# Side-chain swaps in a nanobody against a LysR-type protein

The target was an HTH lysR-type domain-containing protein from Clostridia.

Target sequence: MQIKFKLWIENDDGELIIGEGLLKLLLAIKETGSISKASKKLDMSYRTAWGKLKKVEDRLDCNLIEKKSGGESGGGTTLTHNGEKLLENYINLYDKTDNFVQKQFLDLLETTDLCE

Starting nanobody, numbered sequentially along the chain: EVQLVESGGGLVQPGGSLRLSCAASGFAIEFRTMAWFRQAPGKEREFVAESDPFGDTKYGASVVGRFTMSRDDSKNTVYLQMNSLRAEDTAVYYCAAGLSGYSEESYKYWGQGTLVTVSS

In silico complex, binder last:
């Protein structure tokens, strides 16, 4: 038996900053270098992916993505320094949270029977 | 503490099969690219296989068609099924983890390795 959880971060107004969905989108952009390819990889429309990124950038008042060299005709996209930091920090927080939750759950099982 | 622990290595005859496992602790593999590398004695470390968080896999040219990598996020474990083994597959096999990557410079965490020997 193991415990599962979801982790997301909101601003003070209760608006989403980052959860699993944006995390996977940033990872896919980092891997593919393209919002279009990233959206296909995640089975969402380009418009949905762009909209998610834009909303979070507005809420944070900073850019998470930027155009790669190659200008208008190049079409490449990469994470900004802030995008990289957000990605790494969320994953590190997730890992620490998961370790803590698993330990607490094991301690609970040792002191409490959950089934007859 | 972060660990990757490989297992399943051993001695096998040419043409045989072997399944390697790599159990991760201290982090969730769910959001990471996981990979296998190998190093034969006196040789450079060689890319074998990679599995990304999106279900895509890539293989080194020397093993494509013979090896299959899989992952089980619920067990925090990755596997390498090695079929049609050859003498040149003899190596120490390493498990690695990173956010993205195809080169070994992109991987942050590494296991200690498990030895696979293919010999008559």
């Amino acid at each position: 038996m193991q415990i599962k959880f979801k982790l997301w971060i909101e601003n003070d107004d209760g608006e989403l900053i980052i959860g699993e969905g944006l995390l996977k989108l940033l990872l896919a952009i980092k891997e593919t270098g393209s919002i279009s390819k990233a959206s296909k990889k995640l089975d969402m429309s380009y418009r949905t992916a762009w909209g998610k990124l834009k909303k979070v950038e507005d809420r944070l008042d900073c850019n998470l993505i930027e155009k790669k060299s190659g200008g208008e005709s190049g079409g490449g996209t990469t994470l900004t320094h802030n995008g990289e930091k957000l990605l790494e920090n969320y994953i590190n927080l997730y890992d620490k949270t998961d370790n803590f939750v698993q330990k607490q759950f094991l301690d609970l099982l040792e002191t409490t029977d959950l089934c007859e | 503490e972060v660990q990757l622990v490989e297992s399943g290595g051993g001695l096998v005859q040419p043409g045989g099969s072997l399944r390697l496992s790599c159990a991760a602790s201290g982090f969730a593999i769910e959001f990471r690219t996981m990979a296998w590398f190998r190093q034969a004695p006196g040789k450079e470390r060689e890319f074998v296989a990679e599995s990304d968080p999106f279900g895509d896999t890539k293989y080194g040219a020397s093993v494509v068609g013979r090896f299959t990598m899989s992952r089980d996020d619920s067990k925090n474990t990755v596997y390498l099924q090695m079929n049609s083994l050859r003498a040149e597959d003899t190596a120490v096999y390493y498990c690695a983890a990173g956010l993205s990557g195809y080169s070994e410079e992109s991987y942050k965490y590494w296991g200690q390795g498990t030895l696979v020997t293919v010999s008559s």

All structures and outcomes here came from computation, with no affinity measured.

## p.Phe27Ile

Phe27, in the nanobody's CDR1, only grazed target Asp95. The isoleucine variant came out ahead in the prediction and became the current lead. Ile27 packed against Asp95, suggesting that a compact, branched side chain fitted this helix surface better than a ring.

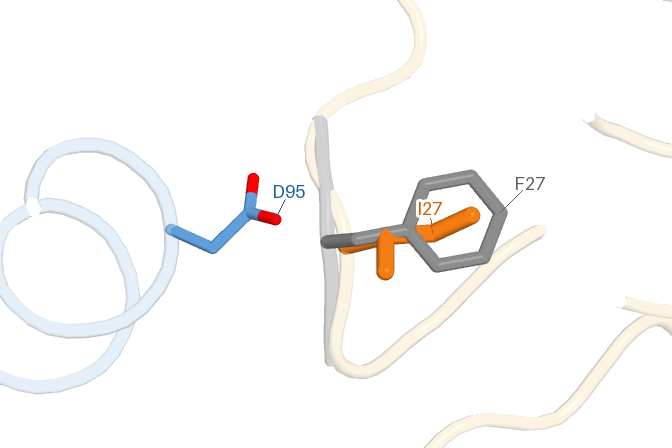
p.Phe27Ile beside target Asp95, with the old side chain gray, the new one orange and target residues blue. In every panel, a dashed line is a polar contact in that particular model; the text follows the consensus of the predictions, so the two can differ.

## p.Ile27Thr, p.Leu99Tyr and p.Ser100Asp

Ile27 rested on target Asp95, while in CDR3, Leu99 lay against target Ile91 and Ser100 against target Lys30. Swapping all three gave a variant far inferior by the score. It could not be placed reliably on the target, so neither contacts nor blame could be assigned to any one swap.

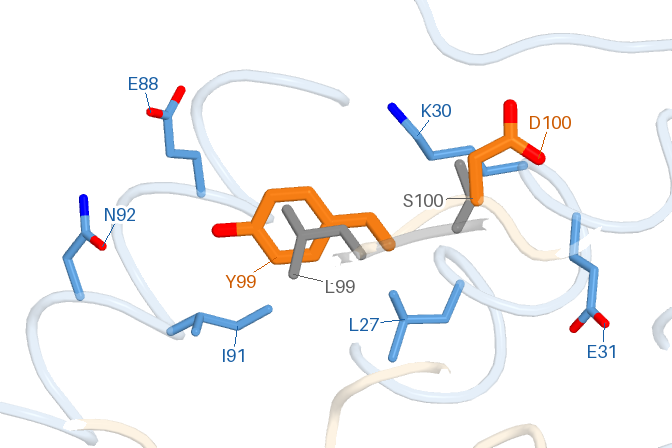
p.Leu99Tyr and p.Ser100Asp with target Leu27, Lys30, Glu31, Glu88, Ile91 and Asn92.

## p.Lys58Asn

Lys58 in CDR2 brushed target Glu31. With asparagine there, the variant drew about level in the prediction, and the current lead stayed. Asn58 had no persistent target contact, so the lysine's glancing one probably contributed little.

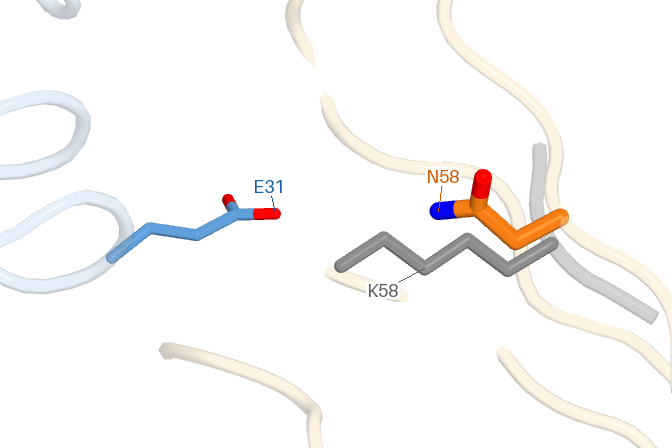
p.Lys58Asn near target Glu31.

## p.Arg32Phe

Arg32 in CDR1 formed a salt bridge with target Asp95. Replacing it with phenylalanine was expected to reduce affinity sharply, and the swap was dropped. No dependable binding arrangement emerged. A nonpolar ring cannot balance a carboxylate's charge, so the lost bridge was plausibly an anchor.

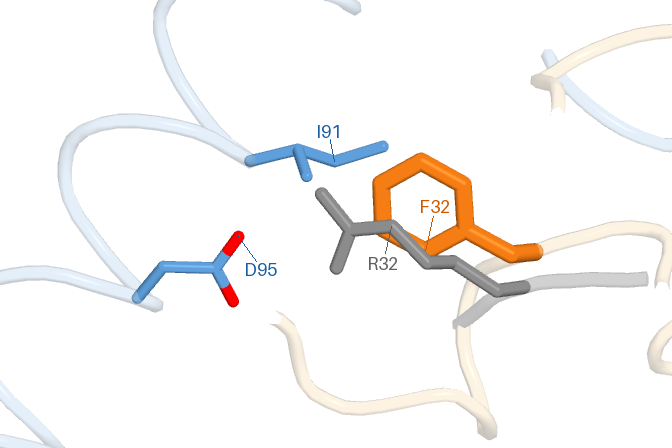
p.Arg32Phe with target Ile91 and Asp95.

## p.Phe54Met

Phe54 in CDR2 nestled among target Lys24, Leu27, Ala28, Lys41 and Leu42. The methionine variant proved inferior by the score and was set aside. Met54 kept the lysines and Leu42 but lost Leu27 and Ala28. Its slender, flexible chain apparently covered this patch less fully than a rigid ring.

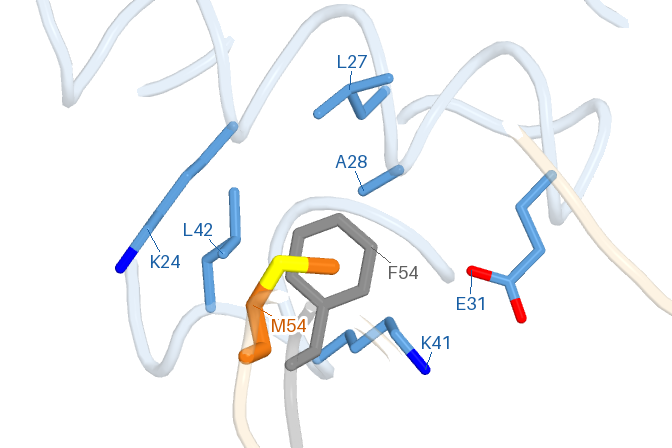
p.Phe54Met among target Lys24, Leu27, Ala28, Glu31, Lys41 and Leu42.

## p.Ala28Val

The nanobody's Ala28, in CDR1, touched target Tyr94, and its backbone hydrogen-bonded to target Asp95. Valine was expected to enhance affinity, and this variant took over as the current lead. Val28 preserved both interactions and also reached target Asp98. Its extra methyl groups probably filled spare room without displacing the backbone.

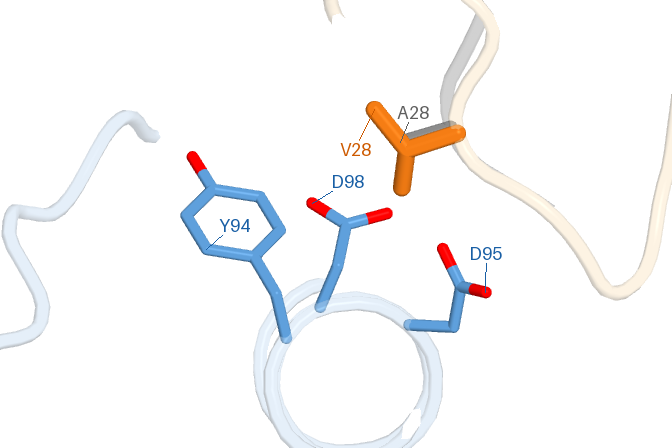
p.Ala28Val with target Tyr94, Asp95 and Asp98.

## p.Asp56Asn

Asp56 in CDR2 made a salt bridge with target Lys41. The asparagine variant came out behind in the prediction and was not kept. Asn56 hardly met Lys41, and the nanobody's Phe31 lost contact with target Lys24. Because asparagine is close to aspartate in shape, the missing charge was the likely cause.

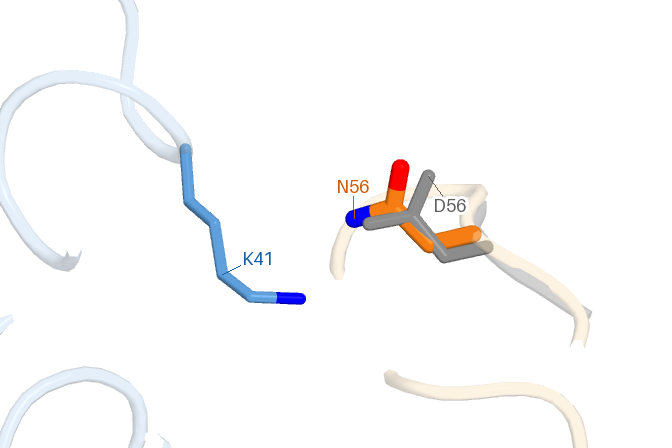
p.Asp56Asn beside target Lys41.

## p.Phe31Trp

Phe31 in CDR1 lay against target Glu20, Leu23, Lys24 and Tyr94. Tryptophan left the score essentially unchanged, and the current lead stood.

Trp31 touched the same residues, so its larger ring seemed tolerated without finding new partners. Elsewhere, the nanobody's Glu30 left target Glu20 and paired with target Lys4, and its Lys58 paired with target Glu31, all without net benefit.

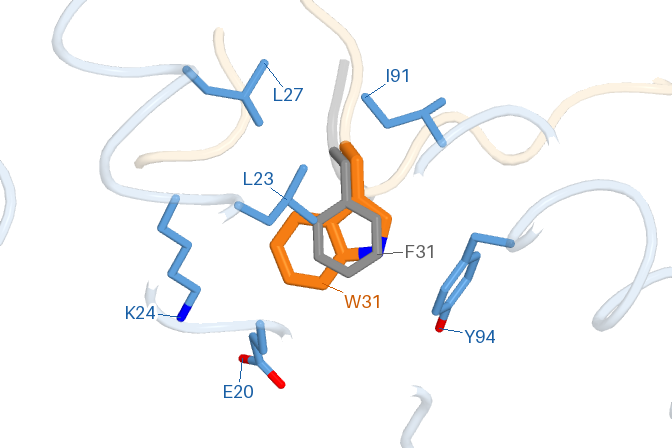
p.Phe31Trp with target Glu20, Leu23, Lys24, Leu27, Ile91 and Tyr94.

## p.Asp56Glu

This swap lengthened Asp56, the partner of target Lys41, while keeping its charge. Predicted affinity hardly moved, so aspartate remained. Glu56 maintained the salt bridge, though it also approached the similarly charged target Glu31. Together with the asparagine variant, this suggested that charge mattered more than length here.

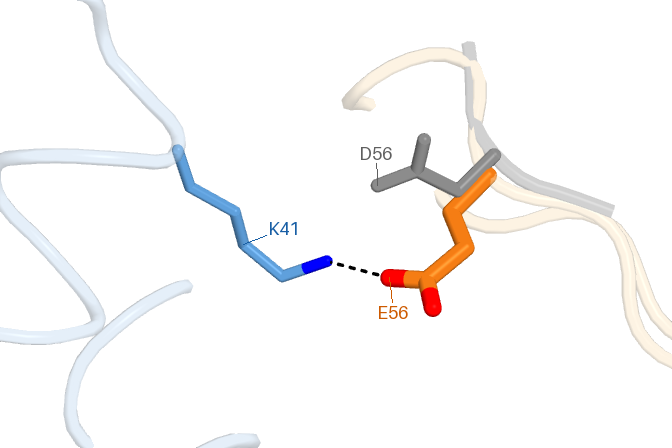
p.Asp56Glu beside target Lys41.

## p.Glu30Lys, p.Phe31Tyr and p.Tyr102Gly

In CDR1, Glu30 sat near another acid, target Glu20, and Phe31 contacted target Glu20, Leu23, Lys24 and Tyr94. Tyr102 in CDR3 had no lasting target contact. The combined variant was superior by the score, and all three swaps entered the current lead.

The nanobody's new Lys30 formed a salt bridge with Glu20. Tyr31 hydrogen-bonded to the same acid and kept its ring against Glu20, Leu23 and Tyr94, though not Lys24. Gly102 found no steady partner. Turning repulsion into attraction was a plausible explanation, but this variant could not separate the contributions.

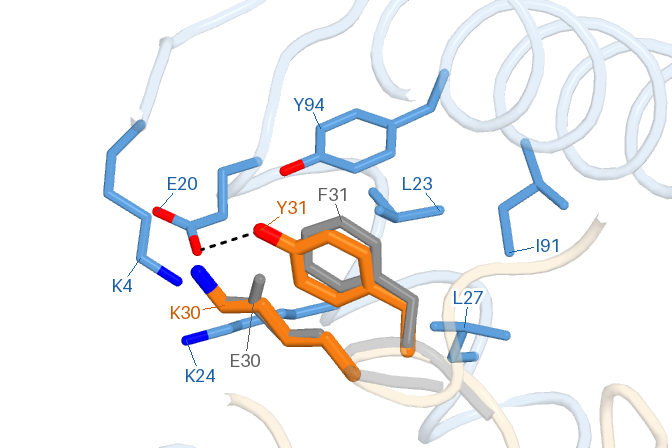
p.Phe31Tyr and p.Glu30Lys with target Lys4, Glu20, Leu23, Lys24, Leu27, Ile91 and Tyr94.

## p.Tyr31Leu, p.Thr33Ser and p.Phe54Trp

Tyr31 met target Glu20, Leu23 and Tyr94, Thr33 in CDR1 skimmed target Glu31, and Phe54 occupied the patch around target Leu27 and Leu42. This variant came out far behind in the prediction and was discarded.

Leu31 kept its neighbours but lost the hydrogen bond, and Ser33 still only skimmed Glu31. Trp54 gained target Glu31 while losing Lys24. The nanobody's Lys30 acquired a hydrogen bond to target Tyr94, but Leu99 came away from target Leu27, Lys30 and Leu87. The bulkier ring may have shifted the nanobody, although no swap was isolated.

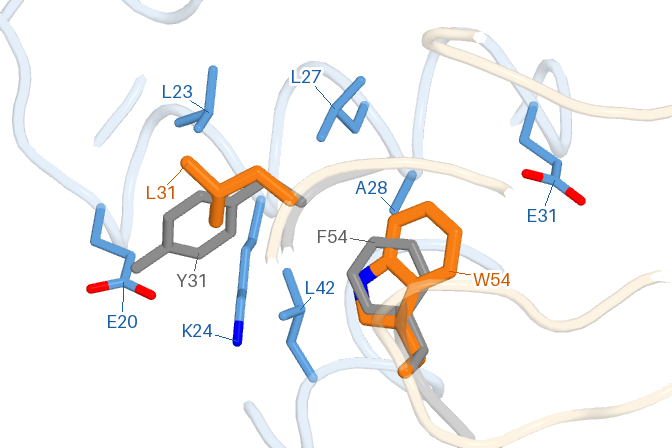
p.Phe54Trp and p.Tyr31Leu with target Glu20, Leu23, Lys24, Leu27, Ala28, Glu31 and Leu42.

## p.Leu99Asn

Leu99 in CDR3 pressed against target Leu27, Lys30, Leu87 and Ile91. Asparagine was expected to reduce affinity, so leucine was retained. Asn99 made only faint contact with target Leu27, Glu88 and Ile91. Though similar in size, a polar amide probably suited this largely hydrophobic surface poorly.

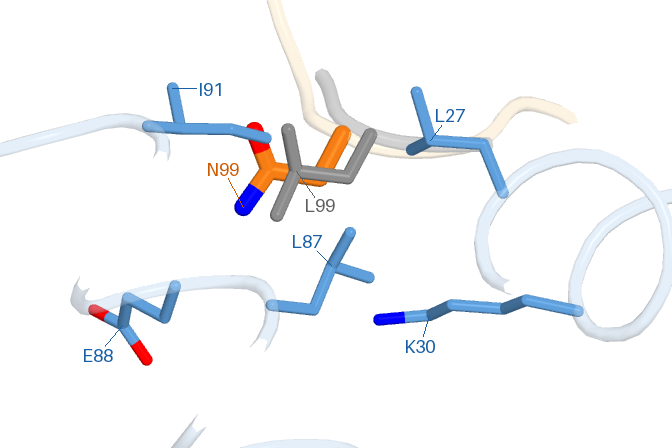
p.Leu99Asn with target Leu27, Lys30, Leu87, Glu88 and Ile91.

## p.Tyr107Phe

Tyr107 in CDR3 had no regular partner on the target. Removing its hydroxyl made no appreciable difference to the score, and the swap was not adopted. Phe107 likewise stayed clear of the target, which probably explained the indifference.

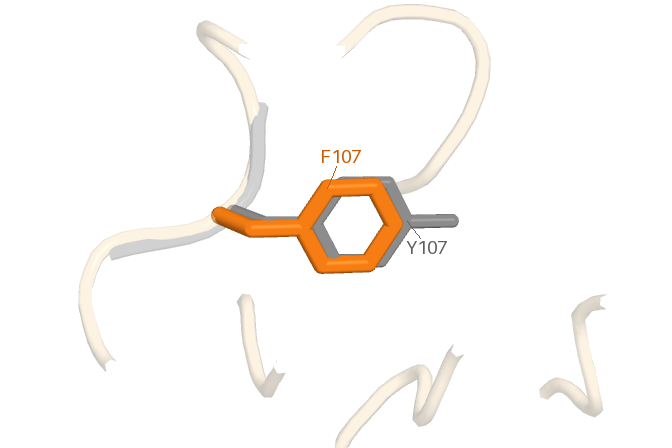
p.Tyr107Phe, with no target residue near enough to draw.

## p.Tyr31Trp, p.Asp52His and p.Leu99Phe

Tyr31 contacted target Glu20, Leu23 and Tyr94. Asp52 in CDR2 paired with target Lys41 despite lying near the acidic target Glu31, and Leu99 covered target Leu27, Lys30, Leu87 and Ile91. By the score, this variant was inferior to the current lead, which stayed.

Trp31 added target Lys24 and Ile91 but lost the hydrogen bond. His52 leaned on Glu31 without bridging to Lys41, and Phe99 touched only target Glu88 and Ile91. Elsewhere, the nanobody's Pro53 reached target Leu27 and its Glu50 moved away from target Glu31, but Phe54 lost target Ala28 and Gly101 lost a backbone hydrogen bond to Glu31. Since Trp31 had been tolerated earlier, the other swaps were likelier causes, though neither was tested alone.

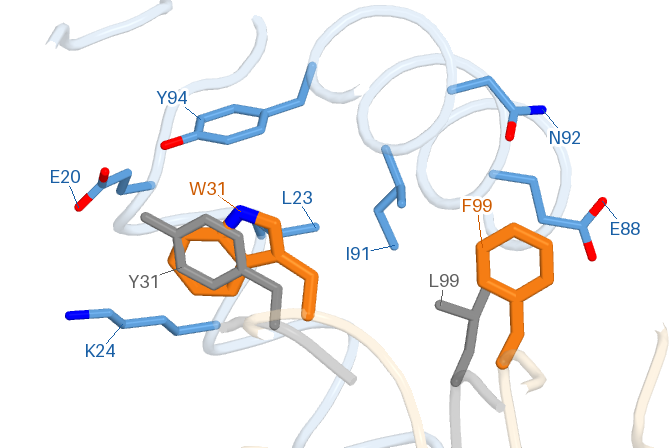
p.Tyr31Trp and p.Leu99Phe with target Glu20, Leu23, Lys24, Glu88, Ile91, Asn92 and Tyr94.

## p.Thr33Tyr

Thr33 lay just within reach of target Glu31. The prediction put the tyrosine variant behind, and threonine stayed. Tyr33 packed against Glu31 and the nanobody's Tyr31 gained target Lys24, but Leu99 lost target Leu27, Lys30 and Leu87. The added contacts apparently failed to repay the loss of CDR3's hydrophobic packing.

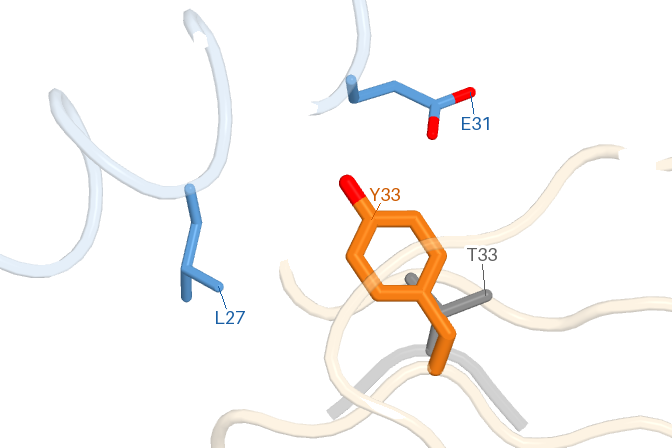
p.Thr33Tyr with target Leu27 and Glu31.

## p.Tyr31Phe

Tyr31 hydrogen-bonded to target Glu20 and rested against Glu20, Leu23 and Tyr94. Reverting to phenylalanine gave a comparable score, and the current lead was kept. Phe31 preserved the packing without the hydrogen bond. The hydroxyl therefore seemed dispensable, pointing to p.Glu30Lys, or possibly p.Tyr102Gly, as the source of the earlier gain.

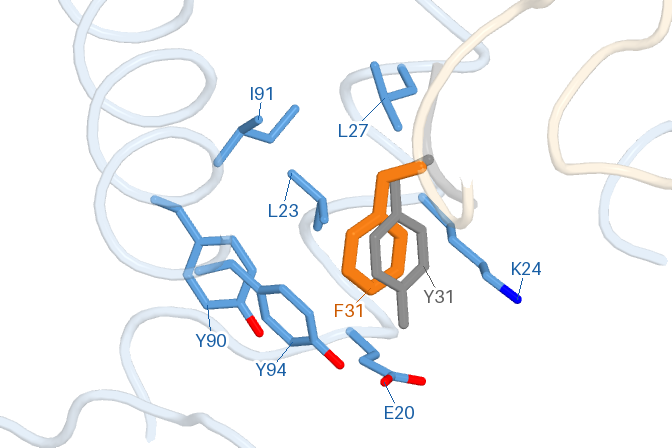
p.Tyr31Phe with target Glu20, Leu23, Lys24, Leu27, Tyr90, Ile91 and Tyr94.

## What the predictions favored

The best design carried p.Phe27Ile, p.Ala28Val, p.Glu30Lys, p.Phe31Tyr and p.Tyr102Gly. It came out far ahead of the starting nanobody, with moderate confidence in its modelled interface.

Best design: EVQLVESGGGLVQPGGSLRLSCAASGIVIKYRTMAWFRQAPGKEREFVAESDPFGDTKYGASVVGRFTMSRDDSKNTVYLQMNSLRAEDTAVYYCAAGLSGGSEESYKYWGQGTLVTVSS

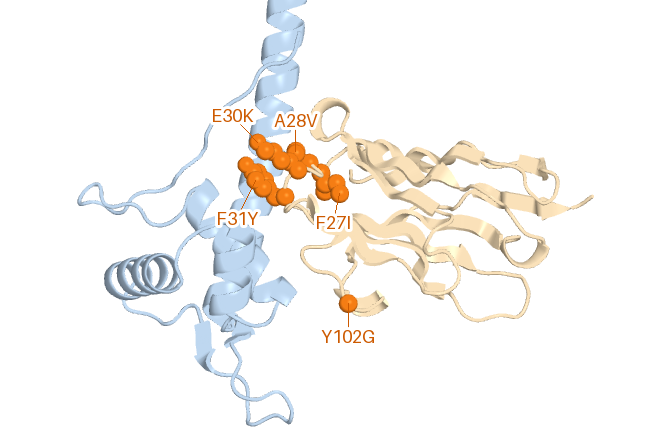
The whole complex, with the target pale blue, the nanobody pale orange and side chains differing from the start as orange spheres.

The predictions favored close-fitting nonpolar side chains on the target's helices. In the nanobody, these were branched Ile27 and Val28 along target Tyr94, Asp95 and Asp98, Phe54 on the patch around target Leu27 and Leu42, and Leu99 against target Leu27, Leu87 and Ile91. Position 31, facing target Leu23 and Tyr94, accepted any of the aromatic rings tried.

They also favored complementary charges: Arg32 opposite target Asp95, either acid at position 56 opposite target Lys41 and, less certainly, lysine at position 30 opposite target Glu20 and Asp52 opposite Lys41. The swaps at positions 58 and 107 mattered little.

The changes to avoid, by these predictions, were removing the charge at position 32 or 56, replacing the ring at 54 with methionine, putting a polar amide at 99, and adding bulk at 33, where new contacts came at the expense of Leu99's packing.